The target was a PAS domain S-box protein from a Synergistaceae bacterium.

Target sequence (residues cited without a prefix): MQNSLEDYSRIFDALLQNSQDAIALCDTDQVILKINRAFTELFGHTEEEAVGKRLDLLVATTPEMMASSDMQVDRIRIWEKVFTQAVHRTRKDGSTVPVSIEGNVFRLANGERLVLWNYREIPAEEGPGD

Starting antibody Fv (heavy chain H: and light chain L:, each numbered sequentially): VH: EVQLQQSGPELVQPGASVKISCKTSGYSFTFSDMHWVKQSHGKSLEWIGGIILNSGKTSYKQSFKDKATLTVDKSSSTAYMELNSLTSEDSAVYYCATNDLDYWGQGTLVTVSA VL: DILLTQSPAILSVSPGERVSFSCRASQSIESNLHWFQQRINGSPRLLIEYANRLQSGIPSRFSGSGSGTDFTLTINSVESEDIADYYCQQDYGVVLTFGSGTKLEIK

Predicted complex (target, then binder):
Amino acid sequence: MQNSLEDYSRIFDALLQNSQDAIALCDTDQVILKINRAFTELFGHTEEEAVGKRLDLLVATTPEMMASSDMQVDRIRIWEKVFTQAVHRTRKDGSTVPVSIEGNVFRLANGERLVLWNYREIPAEEGPGD
Amino acid sequence: EVQLQQSGPELVQPGASVKISCKTSGYSFTFSDMHWVKQSHGKSLEWIGGIILNSGKTSYKQSFKDKATLTVDKSSSTAYMELNSLTSEDSAVYYCATNDLDYWGQGTLVTVSA
Amino acid sequence: DILLTQSPAILSVSPGERVSFSCRASQSIESNLHWFQQRINGSPRLLIEYANRLQSGIPSRFSGSGSGTDFTLTINSVESEDIADYYCQQDYGVVLTFGSGTKLEIK
Repeated sequence: MQNSLEDYSRIFDALLQNSQDAIALCDTDQVILKINRAFTELFGHTEEEAVGKRLDLLVATTPEMMASSDMQVDRIRIWEKVFTQAVHRTRKDGSTVPVSIEGNVFRLANGERLVLWNYREIPAEEGPGD
Repeated sequence: EVQLQQSGPELVQPGASVKISCKTSGYSFTFSDMHWVKQSHGKSLEWIGGIILNSGKTSYKQSFKDKATLTVDKSSSTAYMELNSLTSEDSAVYYCATNDLDYWGQGTLVTVSA
Repeated sequence: DILLTQSPAILSVSPGERVSFSCRASQSIESNLHWFQQRINGSPRLLIEYANRLQSGIPSRFSGSGSGTDFTLTINSVESEDIADYYCQQDYGVVLTFGSGTKLEIK
């Protein structure tokens, strides 16, 4: 049998780590449970540094970014989804990066809700100006 | 290619209800939503609400909360909007549209007779 | 709700002229502002998403700019097929809102 829980866990990990989107898996309080390699490449936090921390305290460190994050958390509460939005976030080194963000809620078999956040860096060349 | 086909025009009397359908093809119900938009003749577009196609969860503009009911039938790939207690102010073209508003139905004209 | 104010209500220009449409949001929406065209008897058509990203199949004479609260749609050289109403729309807030529109007329 090739479909044990352990086999599916290994497949999930491979898919997660090979995704080009930066991914953070959070609980409903936005505490990080897991990130992928692309998250570390985009934002600079290692998984050891990130797990157990609130996502917005790592990547939304200005008052404007925090307000954006709060609105998206409210949307997760109401819709259980955040459709693609263009926002700014903060890397570990303090620099600002424009990203697209999506959020999705899913439920575990025990009824626990988790939030999957996807980020993609927005290239500077989109929008050639005024 | 995503296609949205809406039900035909409706001529109804005040106080009645109408149910508009929006049949989809080429549009994923797993990761998608449907939005509904009202346009009274010669006026701007007004968002009514949206529905997450996978879960059936809805969000409404407050002014439509008691007017519109959004539902979905996954087995037929069809979204619905029911408008109740119709008045002449509800006479408009109603559109369904995909989650980024990049694909729109052809519109359904609802006329509430005087 | 986030209010979008479009100005002017009507633009009347000659073919070949450059024209700009203004949209102002009641609060910052970053770059979450989208532009639509609606020709007479047609459904709305997405032109530009995220302030400045031209949709596939839209002529390059269309462009968008702005962020925060002030946004502009520009047609560099107006053609007769551009006669339409133009709307801005935001999806930053939980409630999606549209501007009141600007009508483009060709002299």

All structures and effects on binding came from a prediction model's assessment of the interface, and none was measured.

The first step introduced H:H35K/L:G93W into the starting design, which served as the template. H:H35 in CDR-H1 had grazed W79, and the backbone of L:G93 in CDR-L3 had hydrogen-bonded to R75. Computed binding went down sharply, and the complex could not be modelled with confidence. A charge beside W79 or a bulky ring beside R75 may have been responsible, but the two were not separated.

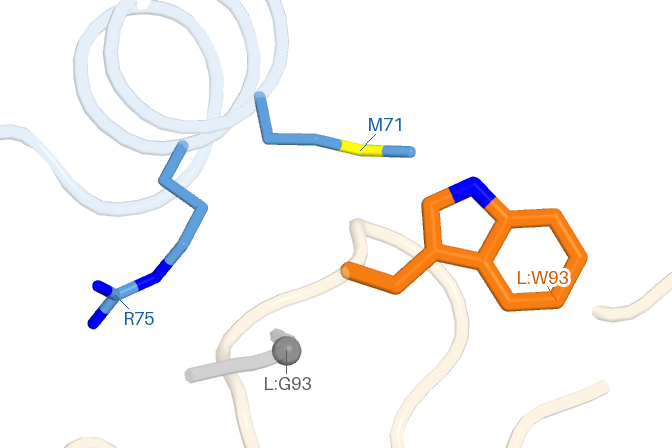
L:G93W near M71 and R75, with the old side chain in gray, the new one in orange and target residues in blue. These views use one predicted model apiece and draw its polar contacts as dashes; some don't hold up in repeat predictions, and the text doesn't count them.

H:G50S added a small polar side chain in CDR-H2, where the glycine had made slight contact with W79. The variant ranked worse and had no reliable binding mode. Possibly there was little room for a side chain so close to the tryptophan.

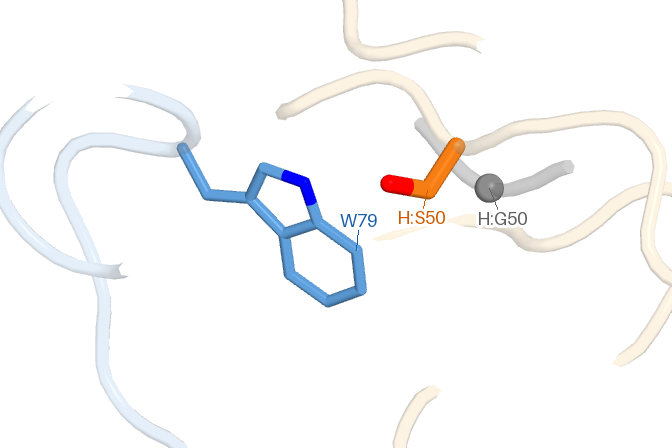
H:G50S beside W79.

L:G93S replaced the glycine whose backbone bonded to R75. The modelled interface improved greatly, and this design became the template. Serine kept the bond while the antibody settled into a different position. H:D33 gained a salt bridge to K81, H:K57 bonded to the R77 backbone, and H:I52 took over contact with E80 from H:K57, whereas H:D33 and H:N99 left F83. Serine may have restricted the loop's flexibility in a way that favored this arrangement.

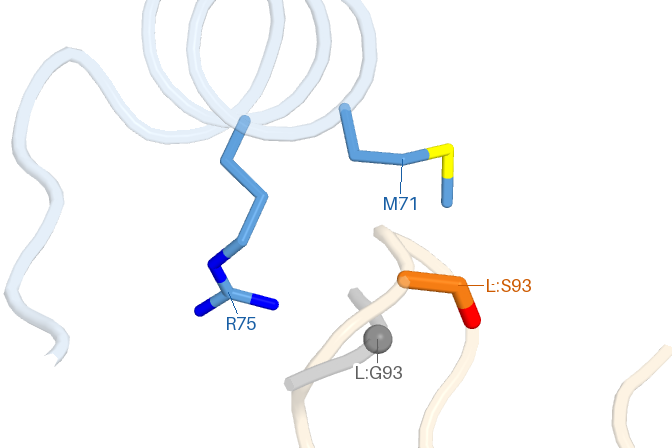
L:G93S with M71 and R75.

H:S59V altered a CDR-H2 serine that lay against W79. Predicted affinity was much lower. Valine still met W79, but the antibody moved, losing the bonds from L:N32 to T84 and from L:S93 to R75, although L:D91 gained a salt bridge to R75. The branched side chain probably fitted the tryptophan less well than serine had.

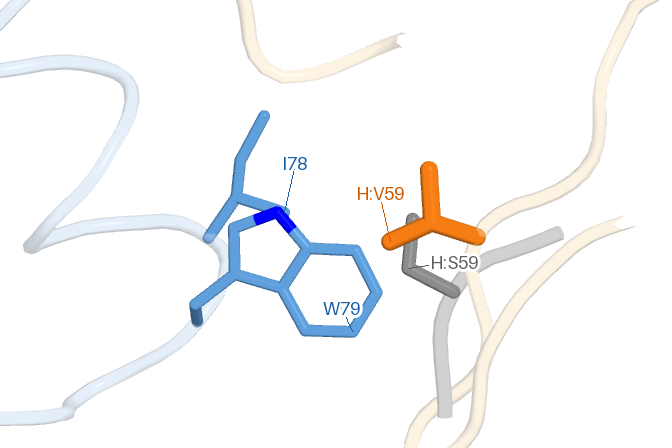
H:S59V next to I78 and W79.

L:Y92N/L:S93W changed adjacent CDR-L3 residues: a tyrosine resting on helical M71 and the serine bonded through its backbone to R75. The pair was far inferior by the score. Asparagine only brushed M71 and R75, while tryptophan took up contact with M71 and lacked the bond to R75. Moving the aromatic ring along by one position apparently did not preserve the fit, though neither mutation could be blamed individually.

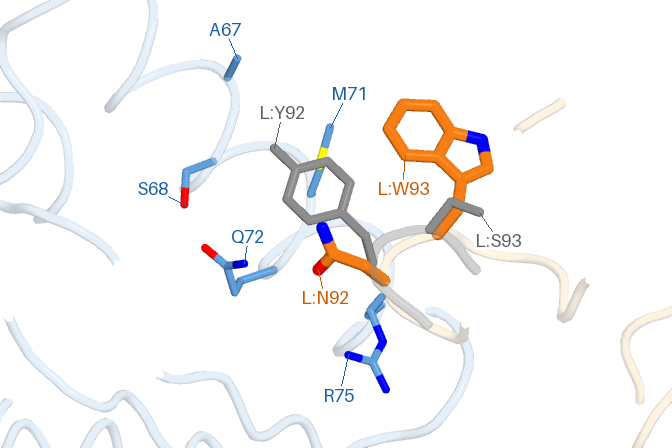
L:Y92N/L:S93W with A67, S68, M71, Q72 and R75.

L:Y50L exchanged the CDR-L2 tyrosine lying across F83 and Q85. The modelled interface deteriorated severely, leaving no dependable placement of the antibody. Leucine is hydrophobic too, but presumably could not replace a flat ring against this stretch of the target.

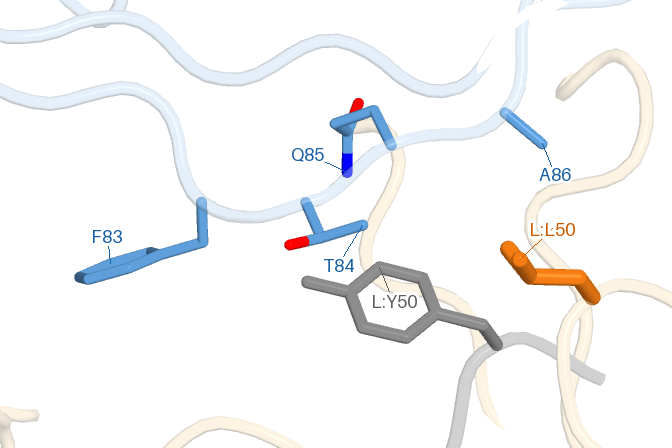
L:Y50L beside F83, T84, Q85 and A86.

L:R53S shortened a CDR-L2 arginine that was only marginally in contact with Q85. Computed binding was essentially unchanged, and the template was retained. Serine made a similarly faint contact, suggesting that the long, charged side chain contributed little in this template.

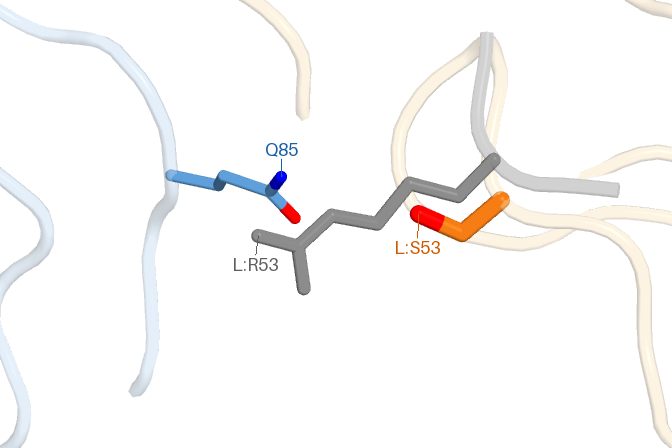
L:R53S near Q85.

L:L96I swapped isomers at a CDR-L3 position that just reached R75. The variant ranked about level with the template and was not adopted. Isoleucine made no persistent target contact, and the contact it gave up was probably too slight to matter.

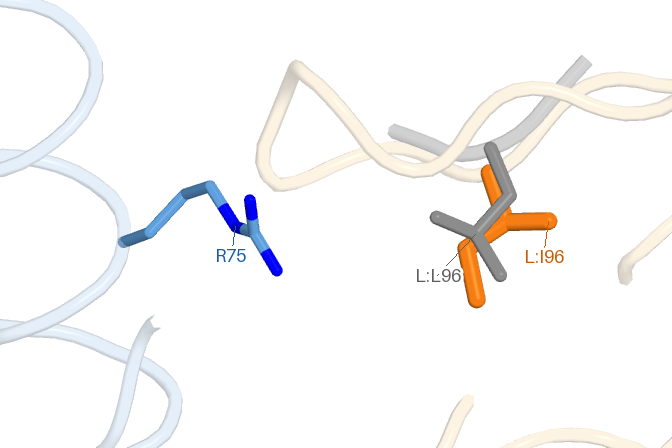
L:L96I near R75.

H:I52N put an amide in place of the CDR-H2 isoleucine that rested against W79 and E80. Predicted affinity was higher, and the mutation was carried forward. Asparagine hydrogen-bonded to the backbone of I78 and W79. Elsewhere, H:D100 gained a salt bridge to K81, and L:S93 lost its bond to R75. The main chain at this helix end seemed to offer polar partners that isoleucine could not use.

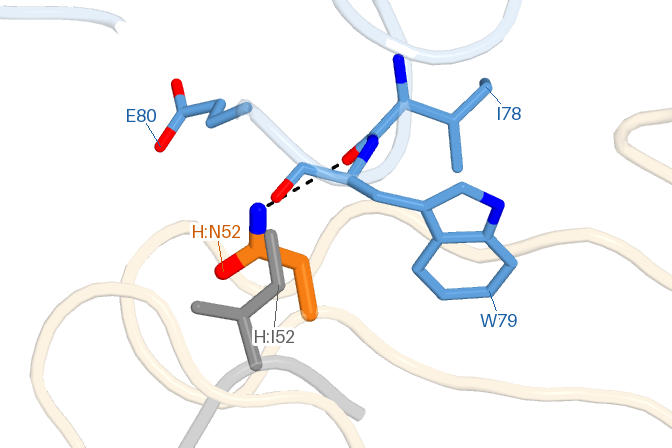
H:I52N with I78, W79 and E80.

H:S55K lengthened a CDR-H2 serine lying at the fringe of both E80 and R107. Computed binding went down steeply. The lysine came up against R107 and formed no salt bridge with E80, while the bridge between H:D100 and K81 disappeared. Repulsion between the two positive side chains was the likely cause.

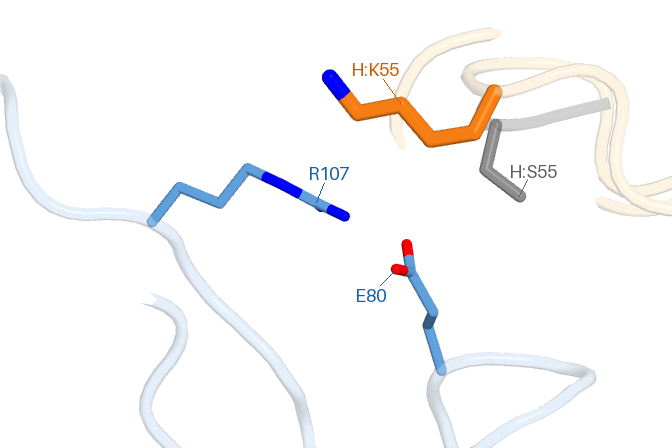
H:S55K near E80 and R107.

H:F31N/H:D33N changed two CDR-H1 residues. The phenylalanine had scarcely reached K81, and the aspartate had contacted W79 and formed a salt bridge with K81. The double mutant was superior by the score and became the template. H:N31 bonded to K81 through its own backbone, and H:N33 stayed against W79 while bonding to that residue's backbone. K81 lost its salt bridges to both H:D33 and H:D100, so the new hydrogen bonds may have outweighed the charge pairs. The share due to each mutation was unresolved.

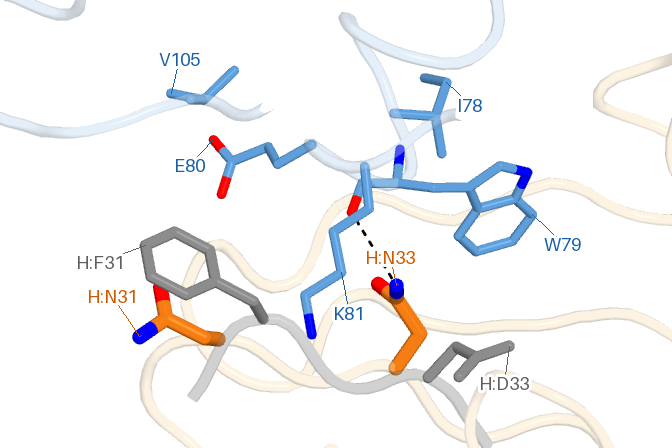
H:F31N/H:D33N with I78, W79, E80, K81 and V105.

H:G50R/L:V94I enlarged both the glycine at the edge of W79 and the CDR-L3 valine seated on D74, R75 and I78. The design ranked far worse. Arginine contacted I78 and W79 and bonded to the I78 backbone, while isoleucine kept R75 and I78 but not D74. Meanwhile, H:N31 lost its bond to K81, H:N33 its packing with W79, and H:N52 its bond to I78. Crowding by arginine would be consistent with the H:G50S result, although L:V94I may also have contributed.

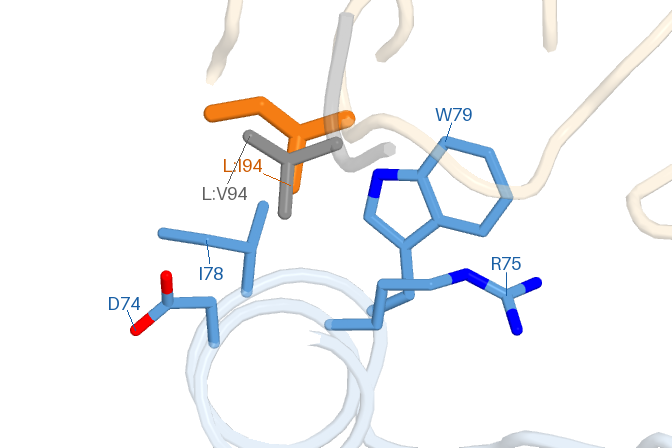
L:V94I with D74, R75, I78 and W79.

L:S31Y placed a large ring in CDR-L1, where serine had sat against Q85. Predicted affinity was far lower. Tyrosine reached P128 and G129 near the target's C-terminus, and the antibody was repositioned. Although H:K57 gained a salt bridge to E80, the bonds of H:N31 to K81, H:N33 to W79 and H:N52 to I78 were lost. Accommodating the ring seemed to come at the heavy chain's expense.

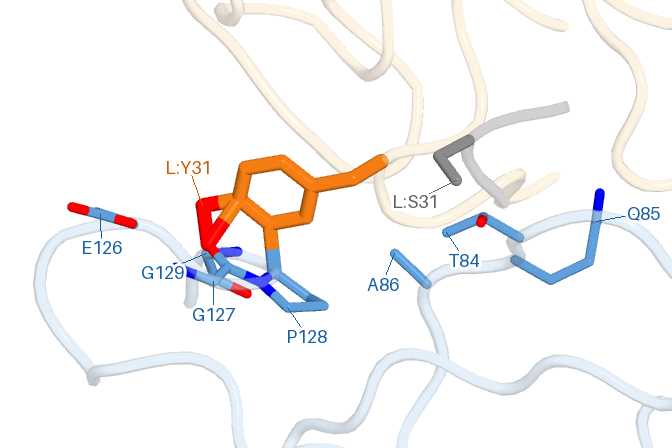
L:S31Y with T84, Q85, A86 and E126 to G129.

L:N32R replaced the CDR-L1 asparagine that hydrogen-bonded to T84 and to the F83 backbone. The modelled interface deteriorated markedly. Arginine kept the F83 bond but not the one to T84, and it pressed against the like-charged R75. L:Y50 and L:N52 also lost their bonds to Q85. Both charge and length probably suited this site poorly.

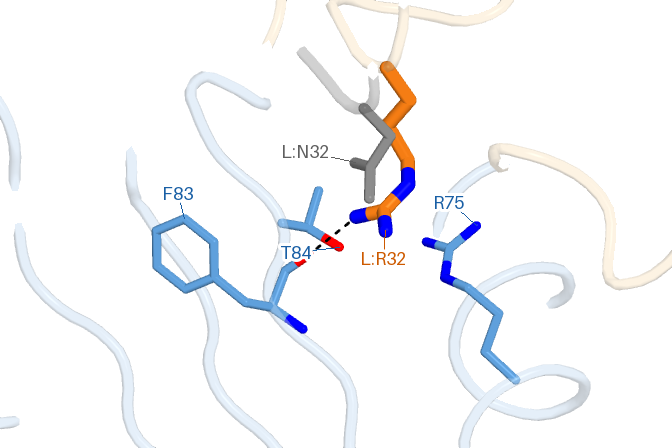
L:N32R with R75, F83 and T84.

L:I29V trimmed a CDR-L1 residue that had no regular contact with the target. Computed binding stayed about the same, and the template stood. Valine likewise remained off the interface, where so conservative a change would be expected to have little effect.

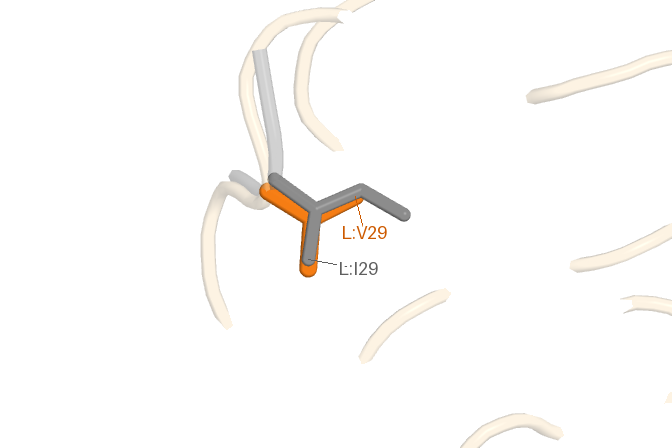
L:I29V, with no target residue close enough to be drawn.

H:S59A/L:E30N removed the hydroxyl from the serine against W79 and replaced a CDR-L1 glutamate that bonded to S68 and contacted V87. The combination was much inferior by the score. Alanine stayed on W79, but asparagine only skimmed Q85, A86 and V87. As the antibody shifted, some contacts formed, but the bonds of H:N31 to K81, L:N32 to T84 and L:Y50 to Q85 broke. Loss of the glutamate's reach to S68 was a plausible cause, though H:S59V had suggested that the serine's position was sensitive too.

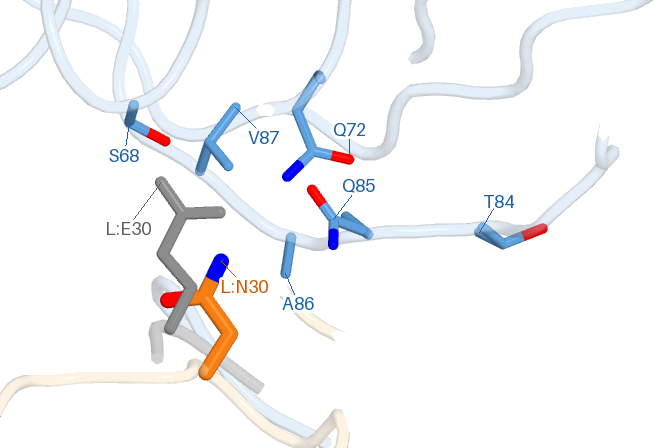
L:E30N with S68, Q72, T84, Q85, A86 and V87.

L:Y92W enlarged the aromatic residue that lay on M71 and bonded through its backbone to R75. Predicted affinity was comparable, so the template was kept. Tryptophan preserved the M71 contact without the R75 bond, and L:Y50 added contact with T84. Either ring appeared able to cover the methionine.

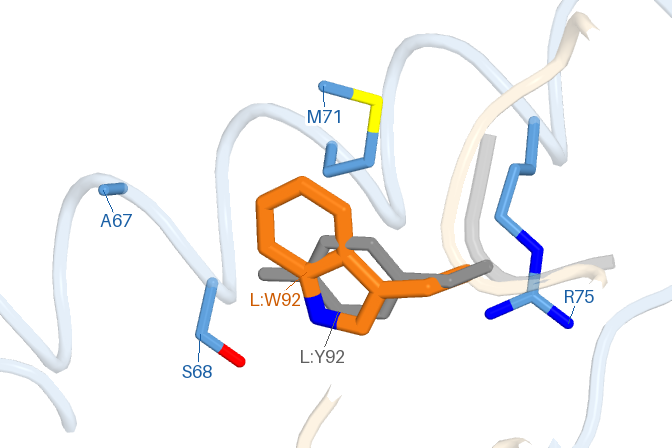
L:Y92W with A67, S68, M71 and R75.

The best design overall carried H:F31N/H:D33N/H:I52N/L:G93S. It ranked far better than the starting antibody, and its interface was predicted with confidence.

Final sequences: VH: EVQLQQSGPELVQPGASVKISCKTSGYSFTNSNMHWVKQSHGKSLEWIGGINLNSGKTSYKQSFKDKATLTVDKSSSTAYMELNSLTSEDSAVYYCATNDLDYWGQGTLVTVSA VL: DILLTQSPAILSVSPGERVSFSCRASQSIESNLHWFQQRINGSPRLLIEYANRLQSGIPSRFSGSGSGTDFTLTINSVESEDIADYYCQQDYSVVLTFGSGTKLEIK

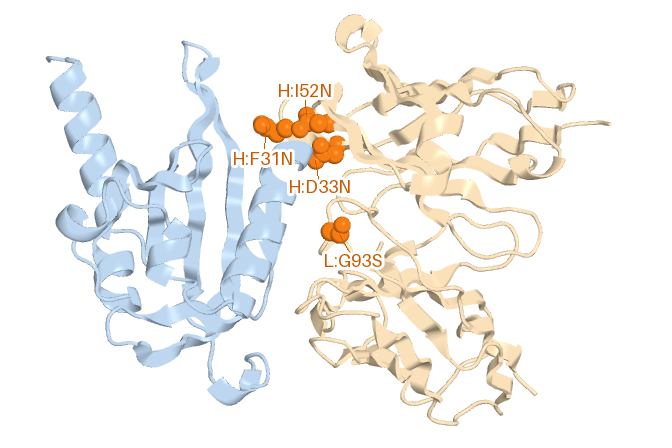
The final complex, with the target in pale blue, the antibody in pale orange and the side chains that differ from the start as orange spheres.

On the heavy chain, the predictions favored a close fit around W79, supplied by H:N33, H:H35, H:W47 and H:S59, with H:G50 left as glycine. They also favored neutral hydrogen-bonding residues along I78 to K81: asparagine at H:52, and the asparagine pair at H:31 and H:33. Simply adding salt bridges was no guarantee of higher predicted affinity.

On the light chain, the favored arrangement had an aromatic ring at L:50 against F83 and Q85, a small residue at L:31 beside Q85, and asparagine at L:32 bonding to F83 and T84. Along the target helix, it had serine at L:93, tyrosine or tryptophan at L:92 on M71, L:V94 against D74, R75 and I78, and L:E30 reaching S68. The tested changes at L:29, L:53 and L:96 made little difference. The predictions argued against positive side chains near R75 or R107, added bulk beside W79 or at L:31, and changes that displaced the antibody from its hydrogen bonds along I78 to Q85.